Student: What surface of the target does this nanobody cover?

Tutor: The target is a DUF2087 domain-containing protein from Oscillospiraceae, possibly just one domain of it. The nanobody covers the end of a helix and the loop that follows, part of another helix, and the N-terminus. Every structure and binding outcome here is a computed prediction, not a measurement.

Student: These are the sequences, numbered sequentially rather than by an antibody scheme.

Target: MTAPELSAQEKERILRGAVSSLSPLRLKVLPSKTAKKLVVLEAVAELFYPGETYTQAEVNARLEEIYPDPVTLRRDLVDFHFLCRTSDGARYWRPEPMQK

Starting nanobody: QVQLVESGGGLVQAGGSLRLSCAASGRTDDILTMGWFRQAPGKEREFVAAIILYNGGTYYADSVKGRFTISRDNAKNTVYLQMNSLKPEDTAVYYCAAIEKPSSEVENESVYDYWGQGTQVTVSS

Backbone model:
Amino acid sequence: MTAPELSAQEKERILRGAVSSLSPLRLKVLPSKTAKKLVVLEAVAELFYPGETYTQAEVNARLEEIYPDPVTLRRDLVDFHFLCRTSDGARYWRPEPMQK
Amino acid sequence: QVQLVESGGGLVQAGGSLRLSCAASGRTDDILTMGWFRQAPGKEREFVAAIILYNGGTYYADSVKGRFTISRDNAKNTVYLQMNSLKPEDTAVYYCAAIEKPSSEVENESVYDYWGQGTQVTVSS
């Protein structure tokens, strides 16, 4: 497979380059390169609790606290499989943990 | 720029098992998702399973859930489809496919950028 997993050190470097703050999480940039974007999106997804569902407005409100363009961030979370949604967009949730 | 080659198809009796493989080669660094589709004679190609290569998430068509398992081996650039409890209606040509662009629609064949040549699976009663 040609998309090798990044080390913890590489992930931390990418994340620190993309944020203005880690606690509370604040993004200064949403990376365009896929490998870096995945690292950022994984961190953003942690703001949502497993087992809960959210409306689109609730998702956007949480994302607005982190990044000025919550719609782009929400679309990326869905497109990169960090959030799931109903086909009509009424409900969002984190996917269940994957079995290894 | 990406080549996909399926293998492992064949003839098997109902209730049996087969394991399909799909080896990817070429410029595979940007492949995000790989999946399996199948086409029976006289029918439209249908989604079977997909795996998200960077997080291991899996998706299955309802007709195969619980019987088929998709898996990956990143070191070998290969995905597998383990097919158990096979039925005559599973008879089809099975195609491997890959996505370079992010898409939540992994069941939609139009989002897949690369396709293999297919491997025949025949399940006799």

Does Asp29Ser, in CDR1, raise binding?

Tutor: It doesn't; predicted binding is about flat. Asp29 only grazes the target's Thr2, and serine makes no lasting contact, so the negative charge seems to contribute little. The starting design remains the running best.

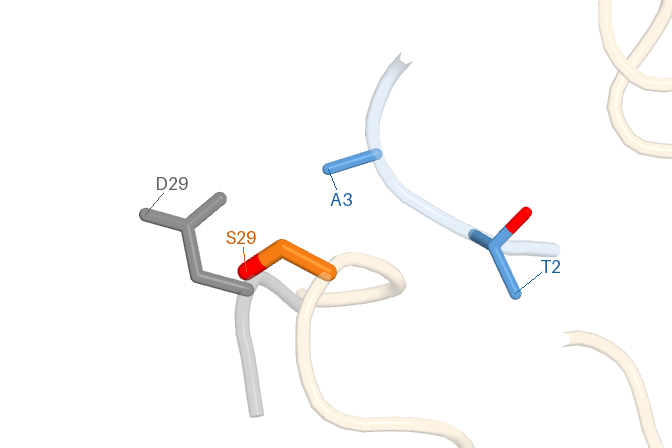
Asp29Ser near target Thr2 and Ala3, with the old side chain gray, the new one orange and target residues blue. Each close-up shows one of several predicted models, with close polar atoms joined by dashes; the description keeps to bonds found in a majority of the models.

Student: Does the Ile52Val + Tyr59Arg variant bind more tightly than the running best?

Tutor: No, less tightly, by prediction. Both original CDR2 residues rest against the target's His81, and Tyr59 also hydrogen-bonds to it. Valine shortens one side chain, while arginine replaces a ring with a flexible, charged chain. Either could loosen the hold on His81, but the variant has no reliable modelled position to tell us.

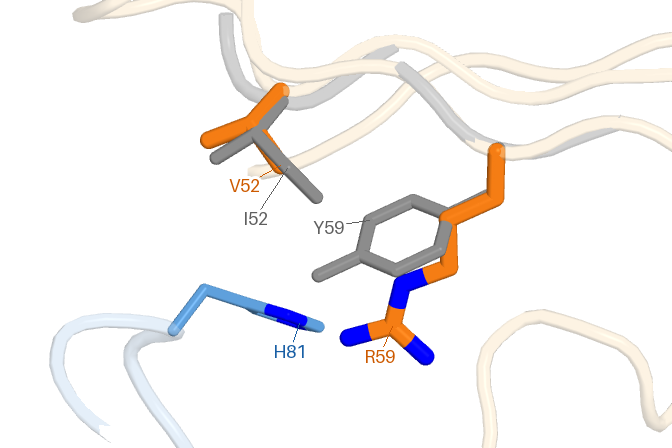
Ile52Val + Tyr59Arg at target His81, with the variant laid onto the earlier design's pose.

Student: What would Leu53Tyr + Ser103His do to target engagement?

Tutor: Probably weaken it. Leu53 in CDR2 lies against the target's Met1, and Ser103 in CDR3 hydrogen-bonds through its backbone to the target's His81. Both replacements add a ring, but the complex is too uncertain to show their contacts, and neither can be blamed alone.

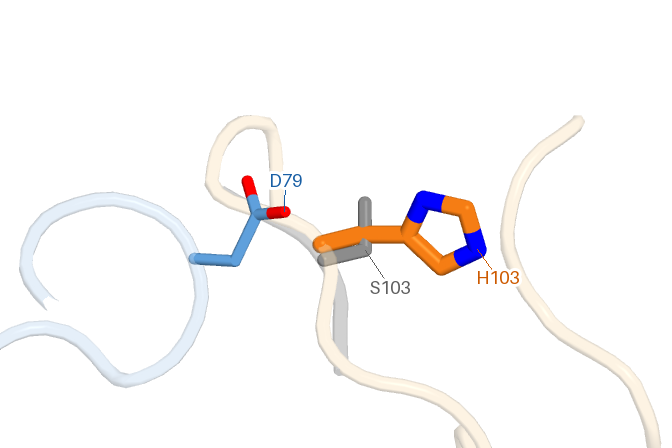
Ser103His beside target Asp79.

Student: Does Tyr54Ile, in CDR2, raise binding?

Tutor: It doesn't; it lowers predicted binding. Tyr54 nestles against the target's Leu38, Phe80 and Phe82 and hydrogen-bonds to the Phe80 backbone. Isoleucine is hydrophobic too, but lacks the broad ring and the hydroxyl, which may be why no dependable binding arrangement emerges.

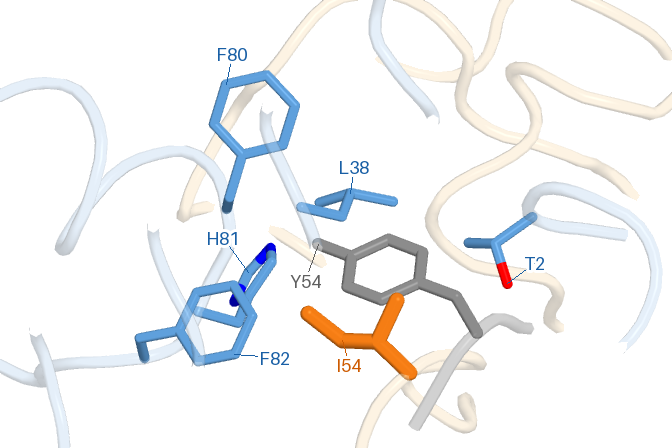
Tyr54Ile among target Thr2, Leu38, Phe80, His81 and Phe82.

Student: Does Asp29Gly + Tyr54Ile bind more tightly than the running best?

Tutor: No, it is expected to bind less tightly, and its placement is again unresolved. Glycine removes a side chain that scarcely reaches the target's Thr2. Since Tyr54Ile is unfavorable alone, losing the tyrosine is the simplest explanation.

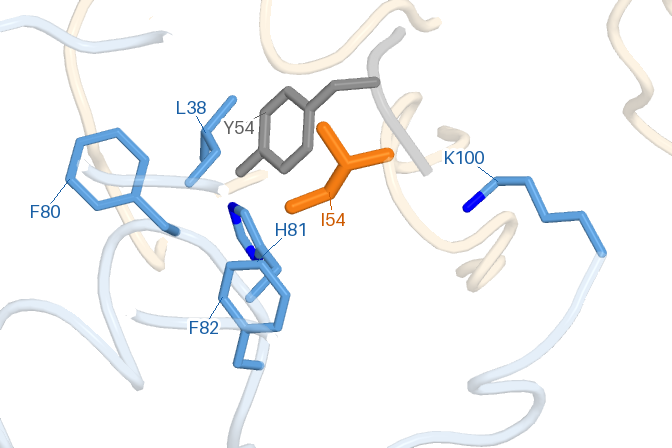
Tyr54Ile with target Leu38, Phe80, His81, Phe82 and Lys100.

Student: What is the forecast for Leu32Trp, in CDR1?

Tutor: Probably weaker engagement. Leu32 just brushes the target's Thr34 and Phe80. Tryptophan might seem able to fill that gap, but the model cannot place this variant with confidence. Its double ring may fit poorly there or disturb the nanobody's loop. We still have the starting design.

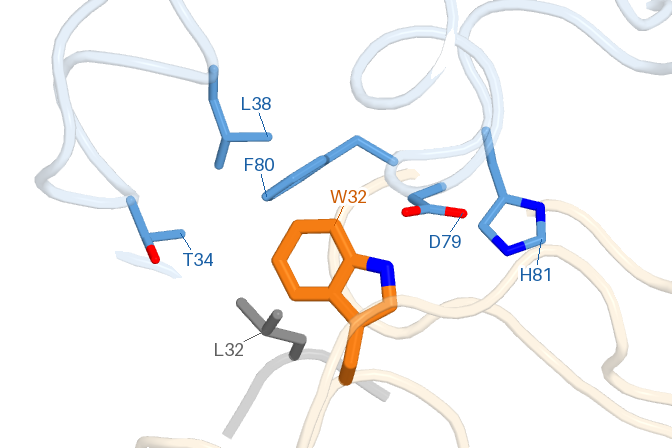
Leu32Trp near target Thr34, Leu38, Asp79, Phe80 and His81.

Student: Does Asn55Arg, in CDR2, raise binding?

Tutor: It does, in the prediction. Asn55 hardly reaches the target's Phe80 and His81, whereas arginine hydrogen-bonds to the His81 backbone and lies against Phe82. Its length plausibly lets it offer both a nonpolar surface to the ring and a donor to a backbone carbonyl. The nanobody's Thr28 and Asp29 also gain hydrogen bonds to the backbone of target Met1. This becomes the running best.

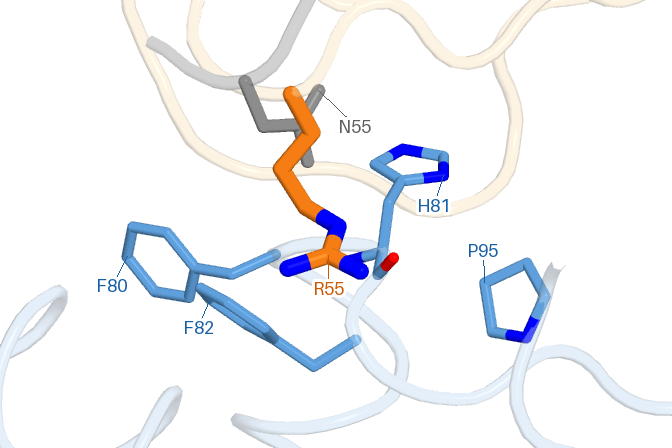
Asn55Arg with target Phe80, His81, Phe82 and Pro95.

Student: Does adding Gly56Pro give tighter binding than the running best?

Tutor: Yes, tighter in the model. Gly56 in CDR2 only skims the target's Met98, while proline sits against Pro97 in the C-terminal tail. Its ring supplies nonpolar surface and may also stiffen CDR2. The nanobody loses Asp29's hydrogen bond to Met1 and Tyr54's contact with Thr2, apparently an affordable price. Pro56 is carried forward with Arg55.

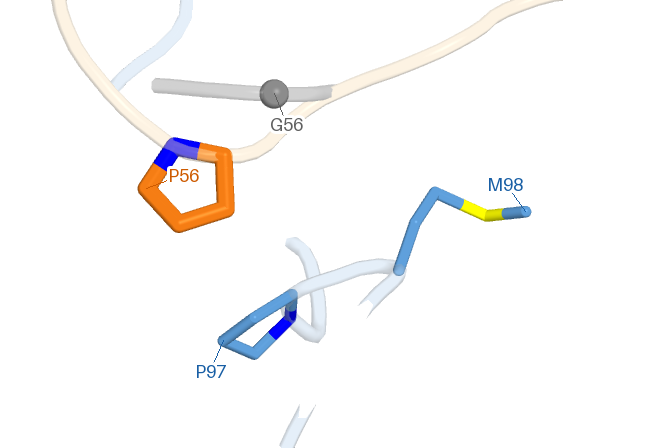
Gly56Pro beside target Pro97 and Met98.

Student: What should we expect of Leu53His + Gly57Ala, both in CDR2?

Tutor: Probably much weaker engagement. Histidine gives up Leu53's packing on the target's Met1, and alanine, like glycine, barely reaches Met98. The nanobody's Thr28 and Met34 also lose contacts with Met1, and its Leu32 eases off Phe80. New packing by Arg55 on His81 and Pro56 on Met98 evidently doesn't compensate. The more polar residue at 53 is a suspect, but the pair doesn't isolate it.

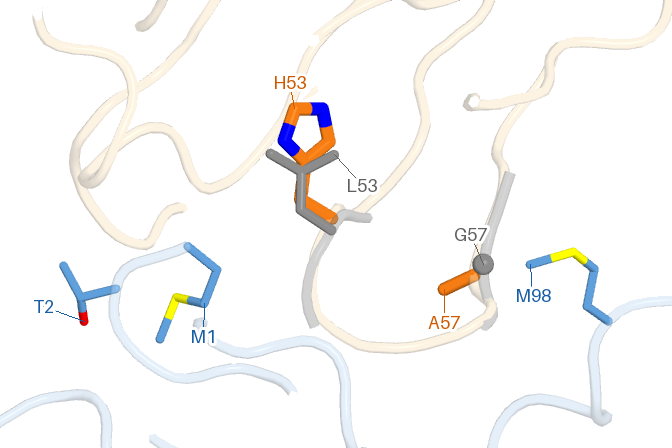
Leu53His + Gly57Ala near target Met1, Thr2 and Met98.

Student: Does Ile31Leu + Gly57Leu raise binding?

Tutor: It does, as computed. In CDR1, Ile31 grazes the target's Met1 and Thr2, and leucine there has no stable contact. Leu57, however, turns glycine's faint contact with Met98 into packing against the target's His81 and Pro95, and Pro56 gains a backbone hydrogen bond with Met98. Meanwhile the nanobody's Thr28, Met34 and Leu53 lose contacts with Met1. A hydrophobic bridge from Leu57 to those two rings is the likelier cause, though it isn't tested alone. Both substitutions join the running best.

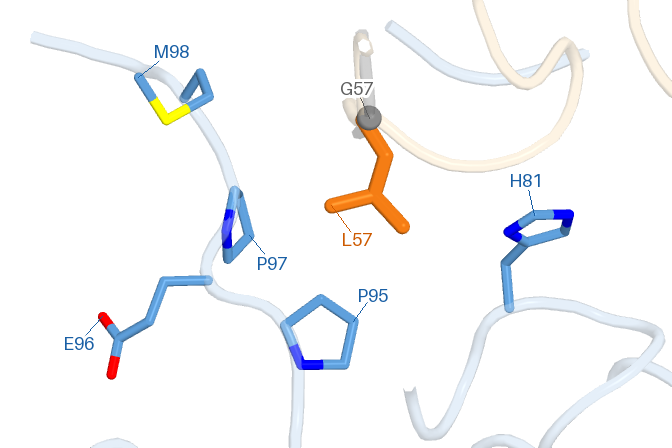
Gly57Leu with target His81, Pro95, Glu96, Pro97 and Met98.

Student: Does the Met34Val variant, changed in CDR1, bind more tightly than the running best?

Tutor: No, about as tightly, by prediction. The nanobody's Met34 has no persistent contact by now, and valine only brushes the target's Met1. Leu53 regains its packing on Met1, and framework Asn77 hydrogen-bonds to that residue's backbone. Extra contacts with this presumably mobile chain end seem worth little, and Met34 stays.

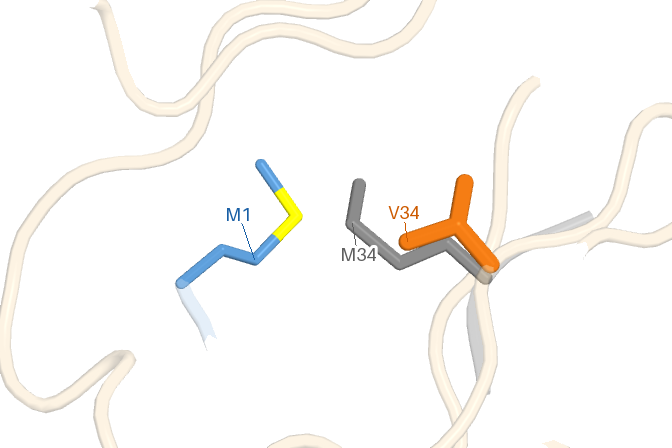
Met34Val near target Met1.

Student: What is the likely consequence of Leu32His?

Tutor: Probably far weaker engagement. Histidine actually packs against the target's Phe80, where leucine only grazes Phe80 and Thr34, and Leu53 returns to Met1. But the nanobody's Ser103 loses its backbone hydrogen bond with target Asp79. Taken with the tryptophan result, this suggests that a ring at 32 unsettles the fit, even when it adds a local contact.

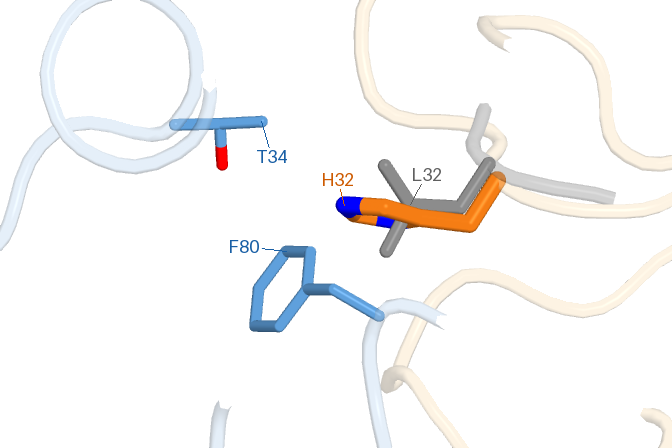
Leu32His beside target Thr34 and Phe80.

Student: Does Val106Ile, in CDR3, raise binding?

Tutor: It doesn't; modelled binding is essentially flat. The extra carbon turns a slight touch on the target's His81 into packing. That histidine is already well surrounded, so perhaps little remains to gain. Val106 stays.

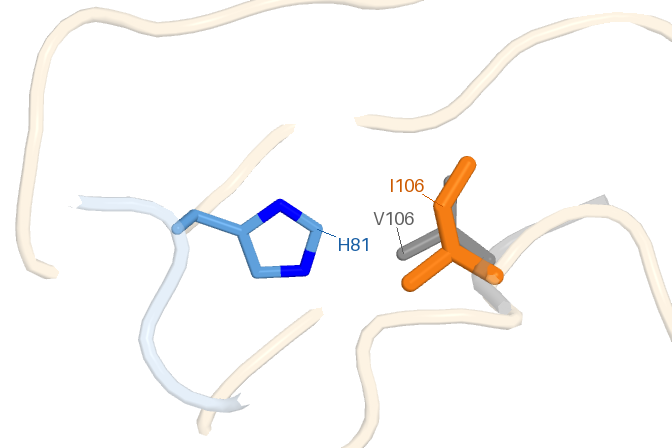
Val106Ile beside target His81.

Student: Does Thr58Val, in CDR2, bind more tightly than the running best?

Tutor: No, it is predicted to bind about as tightly. Swapping a hydroxyl for a methyl loses a marginal contact with the target's Met98, while Asp29 recovers its backbone hydrogen bond with Met1. Neither seems to matter much, and Thr58 is retained.

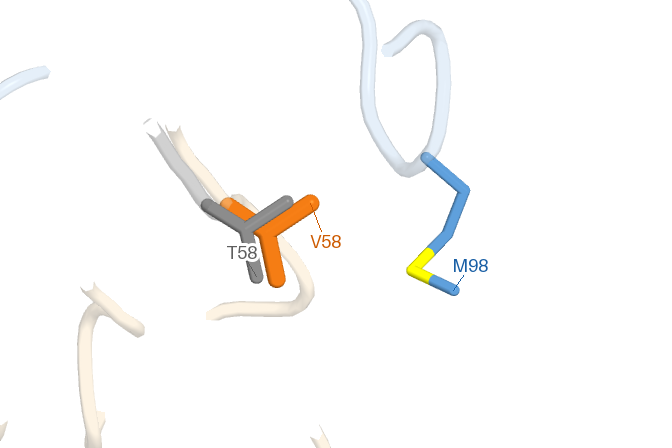
Thr58Val near target Met98.

Student: How would Ser103Tyr affect engagement?

Tutor: Probably hardly at all. Tyrosine keeps serine's hydrogen bonds to the target's Asp79 and His81. Both come from the nanobody's backbone, which would explain why a much larger side chain is tolerated. It also cautions against blaming bulk at 103 for the earlier Leu53Tyr + Ser103His result. The running best is unchanged.

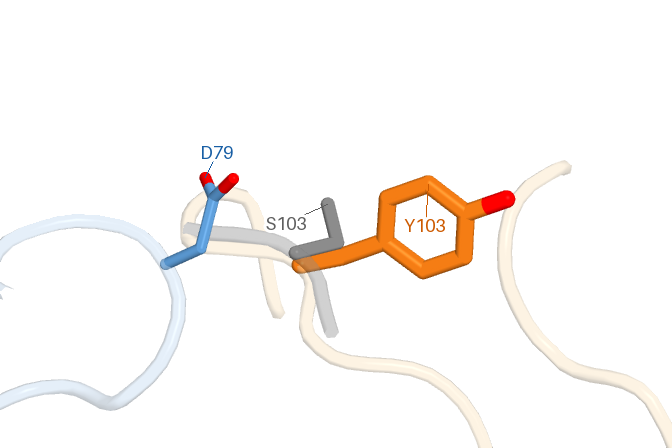
Ser103Tyr beside target Asp79.

Student: Does Tyr54Leu raise binding?

Tutor: It doesn't; it lowers predicted binding sharply. Leucine still meets the target's Leu38 but loses both Phe80 and Phe82, along with the hydrogen bond to the Phe80 backbone. Pro56 also leaves Pro97, and Ser103 loses its bond with Asp79. As with isoleucine, hydrophobicity alone seems insufficient, although these variants don't separate the value of the ring from that of the hydroxyl.

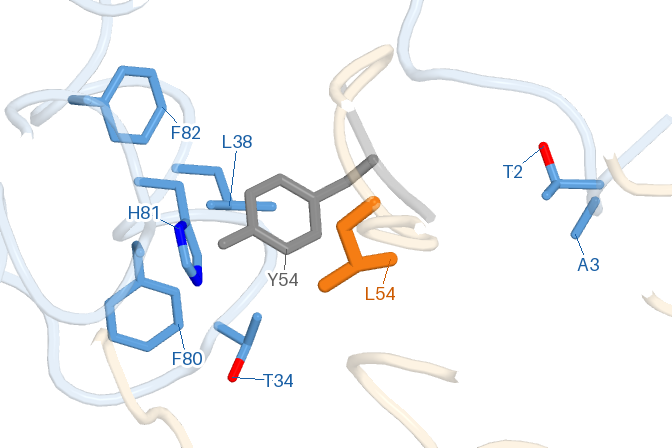
Tyr54Leu among target Thr2, Ala3, Thr34, Leu38, Phe80, His81 and Phe82.

Student: Which design comes out best overall?

Tutor: The one carrying Ile31Leu + Asn55Arg + Gly56Pro + Gly57Leu. It is predicted to bind far better than the starting design, with moderate confidence in its interface.

Final nanobody: QVQLVESGGGLVQAGGSLRLSCAASGRTDDLLTMGWFRQAPGKEREFVAAIILYRPLTYYADSVKGRFTISRDNAKNTVYLQMNSLKPEDTAVYYCAAIEKPSSEVENESVYDYWGQGTQVTVSS

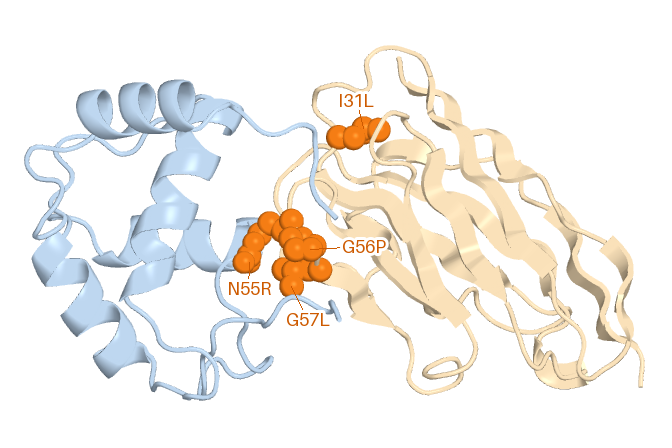
The whole final complex, with the target pale blue, the nanobody pale orange and side chains that differ from the start shown as orange spheres.

Student: So what does this target want from a binder?

Tutor: The predictions favor a grip centered on target residues Val78 to Phe82, together with Leu38 and the C-terminal tail. In CDR2, they favor tyrosine at 54, for its packing on Leu38, Phe80 and Phe82 and its hydrogen bond. They favor a long donor, arginine, at 55 to reach the His81 backbone and Phe82, proline at 56 against the tail, and probably a hydrophobic residue like leucine at 57 between His81 and Pro95. Ile52 and Tyr59 flank His81 and are best kept.

In CDR3, Pro102 packs on Asp79 and Phe80, and Ser104 on Val78. Position 103 contributes through its backbone and accepts serine or tyrosine.

The predictions disfavor isoleucine or leucine at 54, and tryptophan or histidine at 32. Rings at 53 are suspect, though seen only in pairs. The single substitutions at 29, 34, 58 and 106 offer no clear gain, and contacts with the target's Met1 seem a poor thing to chase.